# Side-chain swaps in a nanobody against a DUF736 protein

The target was a DUF736 domain-containing protein from Sphingomonadaceae.

Target sequence: MNQITIGTFRRDNGSWKGRIQTLGLDAPLYLAEVDPRENEGKCPDMRVYLGDSADGLPIGEARHRPGGPGGFHIAVRIDGPLFPRPIDAMLLTAGHGDVHYLVWNRTPEPASGG

Starting nanobody, numbered sequentially along the chain: EVQLVESGGGLVQAGGSLRLSCAASGFTFGFSITGWYRQAPGKQRVVVASIISGGIADYPDSVKGRFTISRDNAKNTVYLQMNSLKPEDTAVYYCAKWFVRREGVTDHWGQGTQVTVSS

Folding the sequences together gives this model.
Amino acid sequence: MNQITIGTFRRDNGSWKGRIQTLGLDAPLYLAEVDPRENEGKCPDMRVYLGDSADGLPIGEARHRPGGPGGFHIAVRIDGPLFPRPIDAMLLTAGHGDVHYLVWNRTPEPASGG
Amino acid sequence: EVQLVESGGGLVQAGGSLRLSCAASGFTFGFSITGWYRQAPGKQRVVVASIISGGIADYPDSVKGRFTISRDNAKNTVYLQMNSLKPEDTAVYYCAKWFVRREGVTDHWGQGTQVTVSS
């Protein structure tokens, strides 16, 4: 199994608030849209903050992508100087309600390559 | 090449029950979301039930308490149990699955099955 649910989020006034829950990181996260004037049409369209607001430590980025039950998903990358490798995940609705699931994607190593 | 086949639709009197089935074939492993949608004449298609790979289900208020989504992994089949049916539940019901893949999300839809609830 290369994909698991590692968190839940709810939409909050144009942002997302939620919690990541893994063995290595169990913390509140806040996703905030980047001002379109700053973005200039570039990636990312959101930043990921540790905590409950944009006052927290920025630890990642995210962008809207097509595909999913709500017509889109949010690709999330959490990466920083303290992480040995980035966490890549997708934030998806189940098609109704405010709850979105953060699904972790692991790149599997080949079994023989270890 | 994932294929979805719905069954179980038909005509039923108000207050009755139906159980819809969505049988999946092809490569179906990995995290997925399965939804039941319906489209009444002249209206937009809307979700009426969903379930994720972890087994968590969700419903809009209009059907909560009356509809139940469940799955049988051995048969690779997702069910929608519809109880206390009302004439406003009349619609074509679709099964859809989204698979989370490394590069994105892929979706697959069934052909739809008609449910008609007479008063």
């Amino acid at each position: 199994m290369n994909q698991i649910t590692i968190g839940t989020f709810r939409r909050d006034n144009g942002s997302w608030k939620g919690r990541i829950q893994t063995l290595g990181l169990d913390a509140p996260l806040y996703l905030a849209e980047v001002d379109p004037r700053e973005n200039e049409g570039k990636c990312p369209d959101m930043r990921v903050y540790l905590g409950d607001s944009a006052d927290g430590l920025p630890i990642g980025e995210a962008r809207h992508r097509p595909g999913g039950p709500g017509g889109f998903h949010i690709a999330v990358r959490i990466d920083g100087p303290l992480f040995p490798r980035p966490i890549d995940a997708m934030l998806l609705t189940a098609g109704h309600g405010d709850v979105h699931y953060l699904v972790w994607n692991r790149t599997p190593e080949p079994a023989s390559g270890g | 090449e994932v294929q979805l086949v719905e069954s179980g639709g038909g005509l039923v009197q108000a207050g009755g029950s139906l159980r819809l089935s969505c049988a999946a074939s092809g490569f179906t492993f990995g995290f997925s979301i399965t939804g039941w949608y319906r489209q009444a004449p002249g209206k937009q298609r809307v979700v009426v039930a969903s379930i994720i790979s972890g087994g968590i289900a969700d419903y809009p208020d209009s059907v909560k308490g009356r509809f139940t989504i469940s799955r049988d992994n051995a048969k690779n089949t997702v069910y929608l149990q519809m109880n206390s049916l009302k004439p406003e539940d009349t619609a074509v019901y679709y099964c859809a699955k989204w698979f989370v893949r490394r590069e994105g999300v892929t979706d697959h839809w069934g052909q739809g099955t008609q449910v008609t609830v007479s008063s």

All structures and changes in binding described here were computed, and none was tested in the lab.

## F29Y and R102L

In the nanobody, CDR1 residue F29 had no consistent partner, while R102 in CDR3 rested against the target's T107. Predicted affinity stayed about level, so the starting sequence remained the working design. Y29 found no partner either, and L102 lay against target N105 and P108, probably trading one modest contact for another.

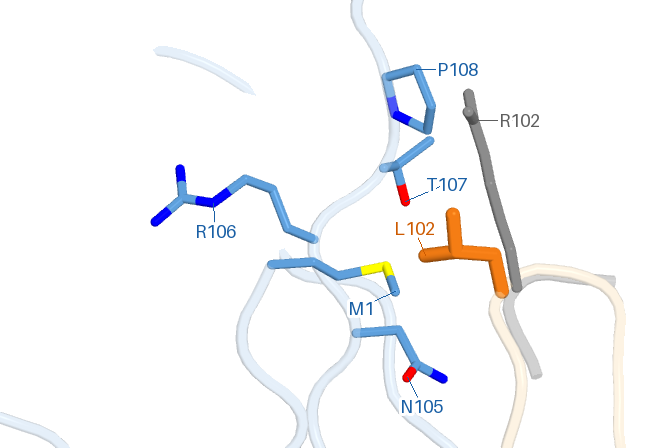
R102L near target N105, T107 and P108, with the old side chain in gray, the new one in orange and target residues in blue. Here and below, any dashes link polar atoms that lie close in one sampled model; a bond that most other predictions lack is treated as absent in the text.

## G104V and V105G

In CDR3, G104 grazed the target's H73 and M90, and V105 sat against G67 and H73. With the two exchanged, predicted affinity fell sharply. No reliable binding pose emerged, so contacts could not explain the loss, though moving a glycine may have altered the loop's shape.

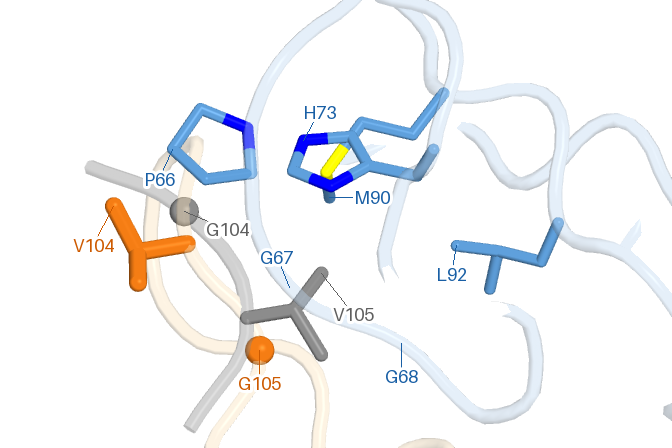
G104V and V105G beside target G67, H73 and M90.

## W98Y and V100I

CDR3 residue W98 covered the target's G68 and P69 and hydrogen-bonded to the G68 backbone. V100 touched target Q3 and M90, bonding to Q3 through its own backbone. Predicted affinity decreased greatly, and the nanobody could not be placed with confidence. Either swap could have spoiled a close fit, since tyrosine lacks the indole NH and isoleucine adds bulk.

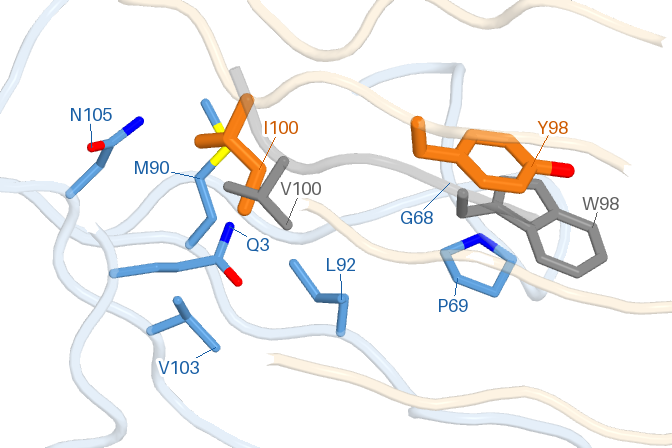
W98Y and V100I with target Q3, G68, P69 and M90.

## S32A and V105S

S32 in CDR1 made no lasting contact, and V105 leaned on the target's G67 and H73. Predicted affinity rose, and this became the working design.

In a shifted pose, S105 stayed against target G67 and hydrogen-bonded to the G68 backbone, which W98 no longer did. The backbones of A32 and G30 bonded to target Q3 in place of F31, and F29 reached target E109 and P110. A small hydroxyl plausibly suited the exposed backbone of the target's glycine-rich stretch, although either swap could have driven the gain.

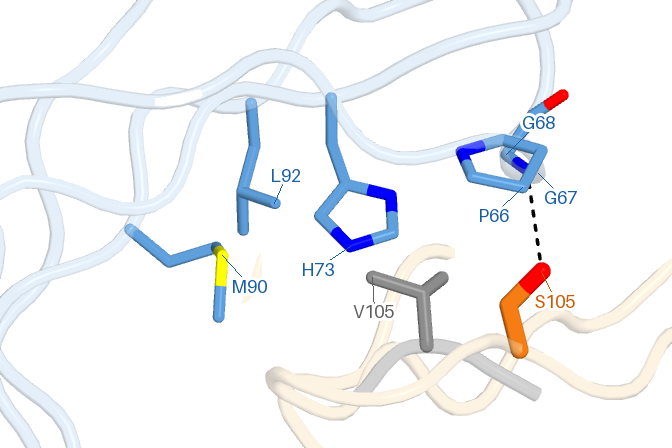
V105S next to target P66, G67, G68 and H73.

## A32T and S105E

The A32 backbone had bonded to the target's Q3, while S105 lay along target G67 and G68. This pair brought a steep fall in predicted affinity and left no dependable pose. Glutamate may have been too long or too charged to sit beside backbone carbonyls, or the branched threonine may have disturbed CDR1.

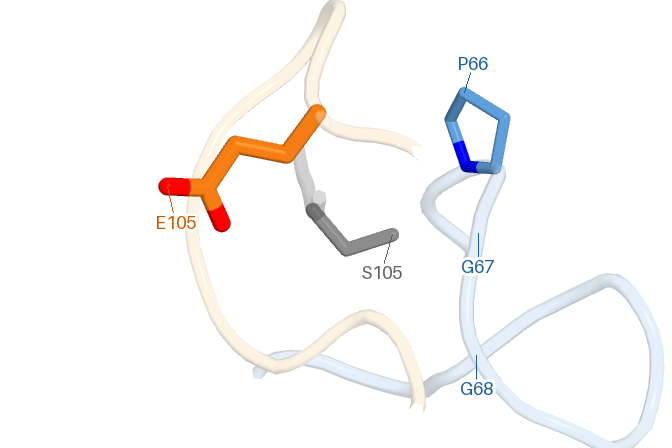
S105E, overlaid on the earlier design's pose, near target P66, G67 and G68.

## A32S and S105L

Here A32, with its backbone bond to target Q3, reverted to serine, and S105, bonded to target G68, became leucine. Predicted affinity fell a long way. The pose moved, L105 settled against target H73 and L92, S32 had no stable contact, and F29 left target E109 and P110. Making room for leucine may have cost more elsewhere than its hydrophobic contacts returned.

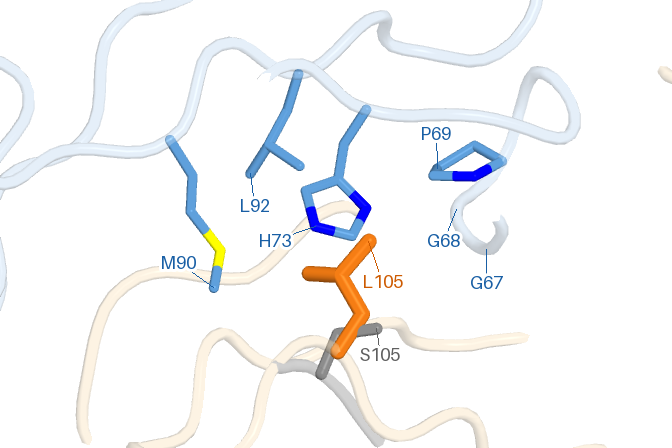
S105L among target G67, H73 and L92, with the old binder overlaid on the new pose.

## D58N and W98A

D58 in CDR2 touched the target's H96, and W98 lay over G68 and P69. The result was a large decrease in predicted affinity, with no trustworthy pose. Removing the indole ring seemed the likelier cause, but the lost charge at 58 was not tested separately.

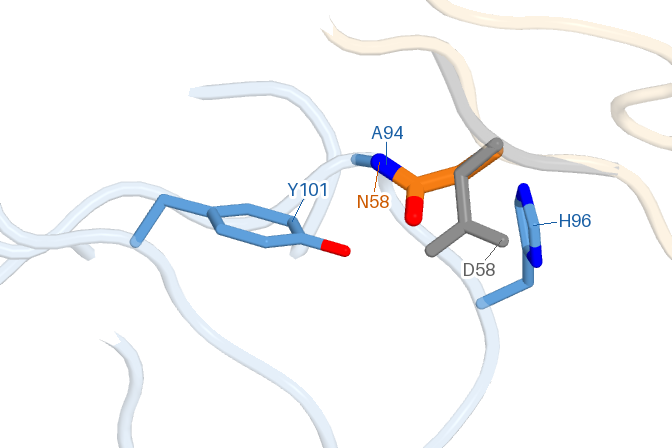
D58N, placed on the earlier design's pose, with target A94, H96 and Y101.

## F29Y and G54D

By now F29 lay along the target's T107 to P110, and G54 in CDR2 shared a backbone-to-backbone hydrogen bond with target Q3. Predicted affinity increased, and both swaps were carried forward.

Y29 kept that packing, added target N105 and hydrogen-bonded to the backbones of T107 and E109. D54 met target I4 and T5, bonding to both the side chain and backbone of T5, and the nanobody's E103 gained a salt bridge to target R65. F29Y had brought no gain alongside R102L, so any benefit here probably depended on the ring already lying against the target's tail.

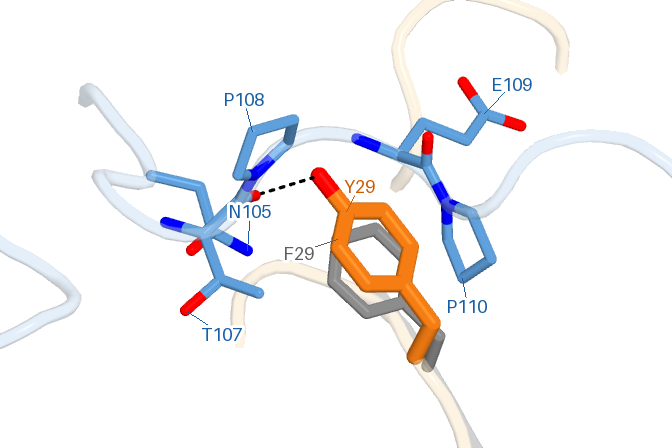
F29Y alongside target N105 and T107 to P110.

## E103Y and S105L

These CDR3 swaps replaced E103, the salt-bridge partner of target R65, and S105, which contacted target G67 and G68. Predicted affinity decreased steeply. Y103 only brushed target M90, L105 met H73, M90 and L92, and Y29 lost target T107 and P108 as the pose shifted. Leucine at 105 had again coincided with a displaced CDR1, though the missing ion pair may also have mattered.

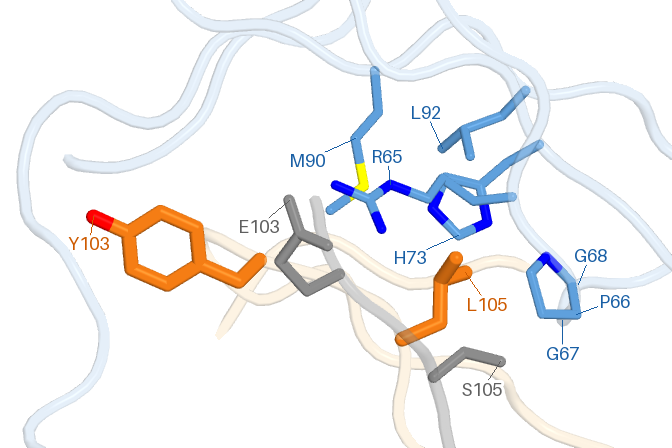
E103Y and S105L with target R65, G67, H73, M90 and L92.

## G30F and Y59V

G30 in CDR1 and Y59 in CDR2 used their backbones to bond to the target's Q3 and H96, respectively. Predicted affinity fell. F30 lay against target M1 and N2, V59 hardly reached H96, and Y29 came away from target T107 and P108, although S53 gained a bond to the target's Q3 backbone. Bulk at 30 may have pulled the neighboring tyrosine out of place.

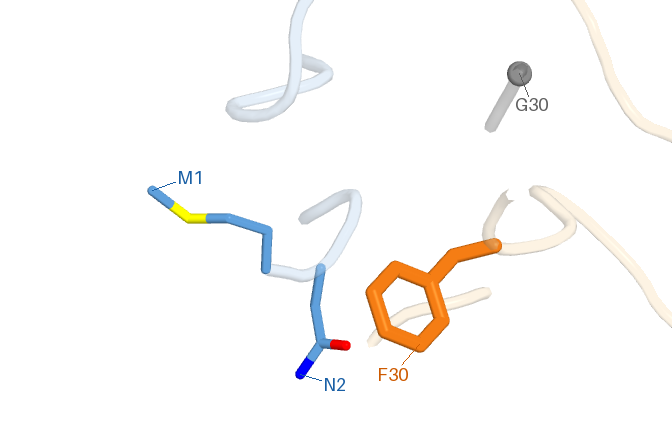
G30F by target M1 and N2, with the old binder superimposed on the new pose.

## D54V and R102H

D54 had touched the target's I4 and bonded to T5. R102 lay against target A75, D88 and M90, bonded to the V76 and A89 backbones and formed a salt bridge with D88, but also sat near the positively charged R77. A rise in predicted affinity made this the working design.

V54 nestled against target Q3, I4 and V103. H102 fitted among target A75, V76, D88 and M90, kept the A89 bond, and bonded through its backbone to R65 and E109. F31 and I52 both gained contact with target L92, while A32 lost its bond to Q3. Better nonpolar packing and relief of charge repulsion could each have outweighed the polar contacts given up.

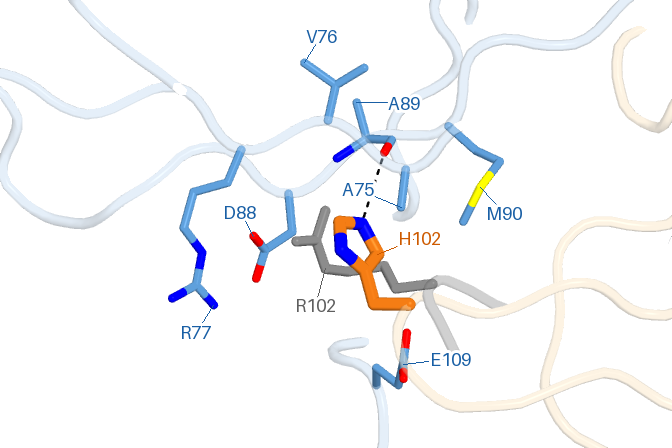
R102H amid target A75, V76, R77, D88, A89 and M90.

## W98A and H102Y

In the working design, W98 covered the target's G68 and P69 and once more bonded to the G68 backbone, while H102 sat between target A75 and M90. Predicted affinity fell heavily. A98 touched only target G67, and Y102 lay against R63, A75, V76 and R77 without the A89 bond. Alanine probably left a gap, and tyrosine may have been too large for the histidine's niche.

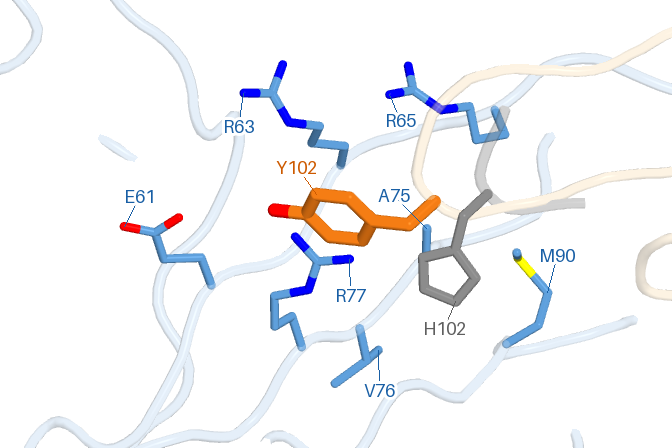
H102Y near target R63, R65, A75, V76 and R77.

## W98R and H102F

The next design again replaced W98, on target G68 and P69, and H102, bonded to the target's A89 backbone. A large fall in predicted affinity followed. R98 reached only target G67. F102 kept the backbone bonds to target R65 and E109 and touched A75 and R77, but lost D88, A89 and M90. Size alone apparently did not suffice, as arginine lacks the indole's broad face and a phenyl ring cannot donate histidine's hydrogen bond.

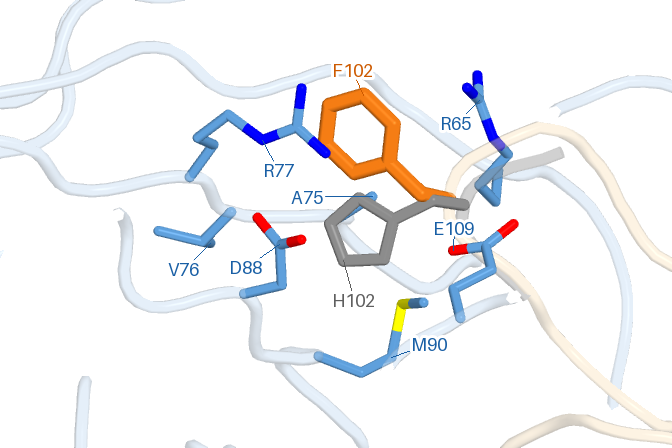
H102F with target R65, A75, R77, D88 and E109.

## F31N and I52V

F31 in CDR1 was surrounded by the target's Q3, M90, L92 and V103 to N105, and I52 in CDR2 met L92 to A94 and Y101. Predicted affinity decreased drastically, and no convincing complex was found. Both swaps removed nonpolar surface from what was probably the hydrophobic center of the interface.

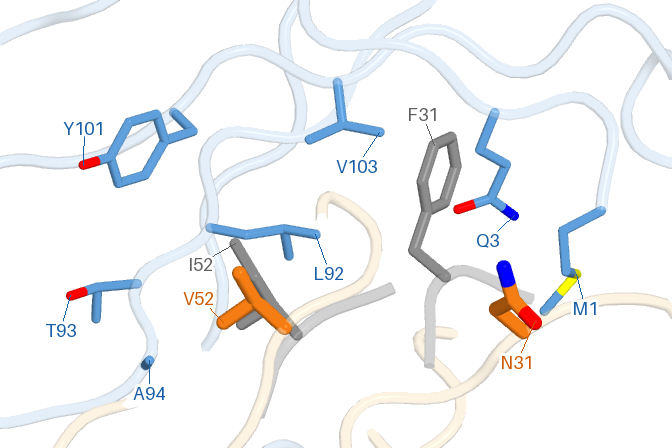
F31N and I52V, overlaid on the earlier design's pose, facing target Q3, L92, A94, Y101 and V103.

## V54S and D58E

V54 touched the target's Q3, I4 and V103, while D58 lay on A94 and G95 and bonded to the H96 backbone. These CDR2 swaps sent predicted affinity sharply down. S54 hydrogen-bonded to target T5 and E58 to target Y101, but the valine's packing and the H96 bond were gone, as was the bond from H102 to target A89. The new hydrogen bonds seemed a poor trade for the earlier fit.

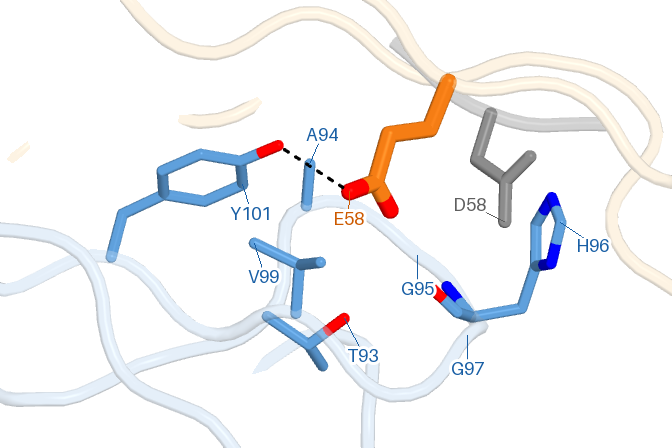
D58E beside target A94, G95, H96 and Y101.

## S50Y and H102A

S50 in CDR2 sat against the target's A94 and bonded to its backbone, and H102 filled the space by target A75, V76, D88 and M90. Predicted affinity fell far below that of the working design. With no reliable pose to inspect, crowding at 50 and a cavity at 102 were only plausible guesses.

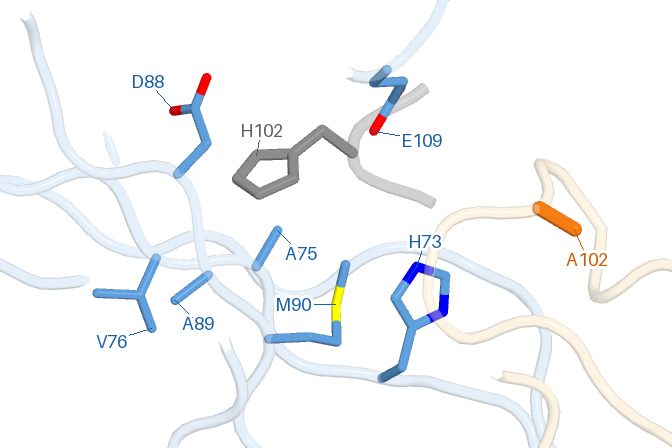
H102A, set on the earlier design's pose, with target A75, V76, D88, A89 and M90.

## H102R and S105V

Both positions returned to their starting residues. H102 had bonded to the target's A89 backbone, and S105 now bonded to the target's P66 backbone while touching G67. Predicted affinity decreased. R102 kept its backbone bonds to target R65 and E109 but pressed against R77, V105 touched G67 without a hydrogen bond, and W98 lost its bond to G68. Charge repulsion and the missing hydroxyl were both reasonable suspects.

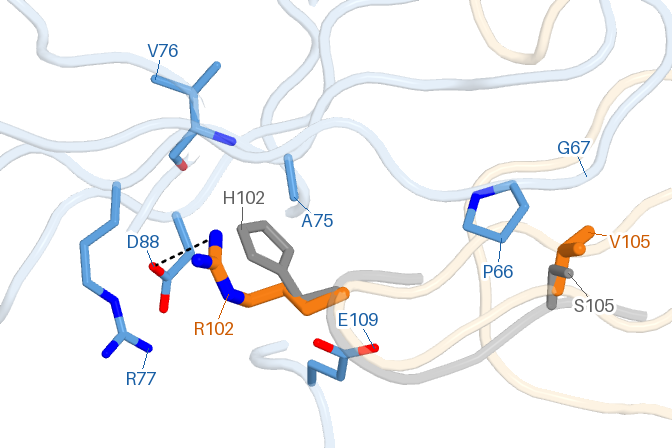
H102R and S105V near target P66, G67, R77 and D88.

## G30E and F31M

The G30 backbone bonded to the target's Q3, and F31 occupied the patch around target M90, L92 and V103. There was a steep decrease in predicted affinity. E30 kept the Q3 bond and added one to target N2, but M31 lacked the ring's contacts with Q3, L92 and W104, and Y29 slipped off target T107. A flexible chain may have filled the patch less well, and a side chain at 30 may again have unsettled CDR1.

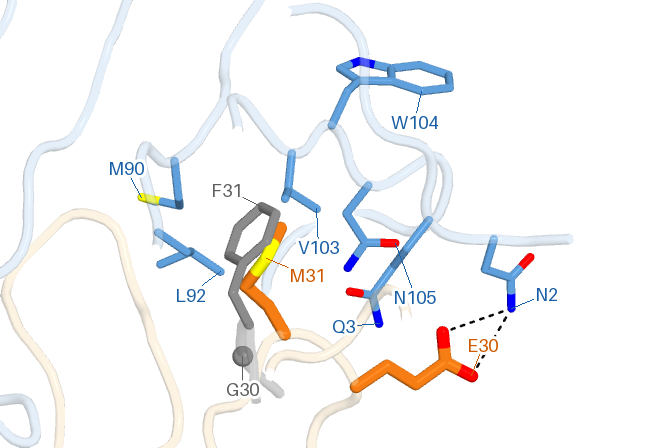
G30E and F31M with target N2, Q3, M90, L92 and V103.

## F31H and W98T

This design changed F31, on the target's hydrophobic patch, together with W98, on target G68 and P69. Predicted affinity fell greatly. In a shifted pose, H31 retained target M90 and V103 to N105 but lost Q3 and L92, while T98 touched only G67. The smaller, more polar side chains probably could not cover the same surface.

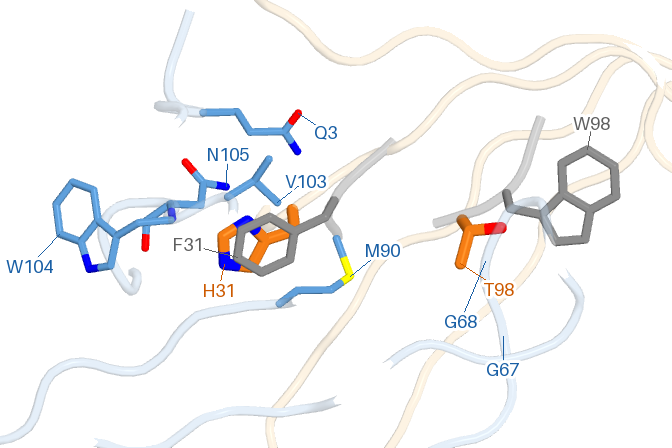
F31H and W98T with target Q3, G67, G68, M90 and V103 to N105.

## The final design: F29Y, S32A, G54V, R102H and V105S

The best design overall was the one reached with D54V and R102H. Its predicted affinity had risen far above the start, and its interface was modeled with confidence.

Final sequence: EVQLVESGGGLVQAGGSLRLSCAASGFTYGFAITGWYRQAPGKQRVVVASIISVGIADYPDSVKGRFTISRDNAKNTVYLQMNSLKPEDTAVYYCAKWFVRHEGSTDHWGQGTQVTVSS

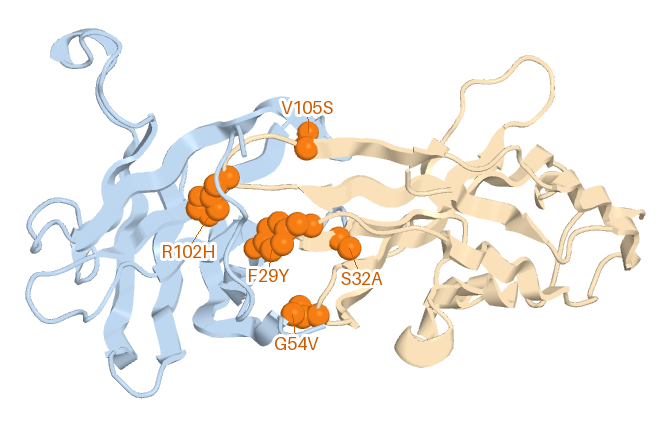
The whole final complex, with the target in pale blue, the nanobody in pale orange and side chains that differ from the start as orange spheres.

## What this target wanted from a binder

Because swaps came in pairs, preferences at single positions remained inferences. The predictions favored a hydrophobic center, with the nanobody's F31, I52 and V54 covering the target surface formed by I4, M90, L92, Y101 and V103. Around it they favored aromatics that could also hydrogen-bond to target backbone: tryptophan at 98 over G68 and P69, tyrosine at 29 along the tail, and a compact histidine at 102 reaching A89. Short polar side chains suited the other stretches of exposed target backbone, with the nanobody's S50 at A94, D58 at H96 and S105 beside P66 to G68.

The predictions disfavored designs that replaced F31 or W98, added a side chain at 30, enlarged 50 or 58, or put leucine or glutamate at 105. Histidine was preferred at 102 over larger rings, alanine, or an arginine close to target R77. Above all, they favored keeping CDR1 seated on the target's Q3 and tail, since new contacts elsewhere repeatedly failed to make up for loosening it.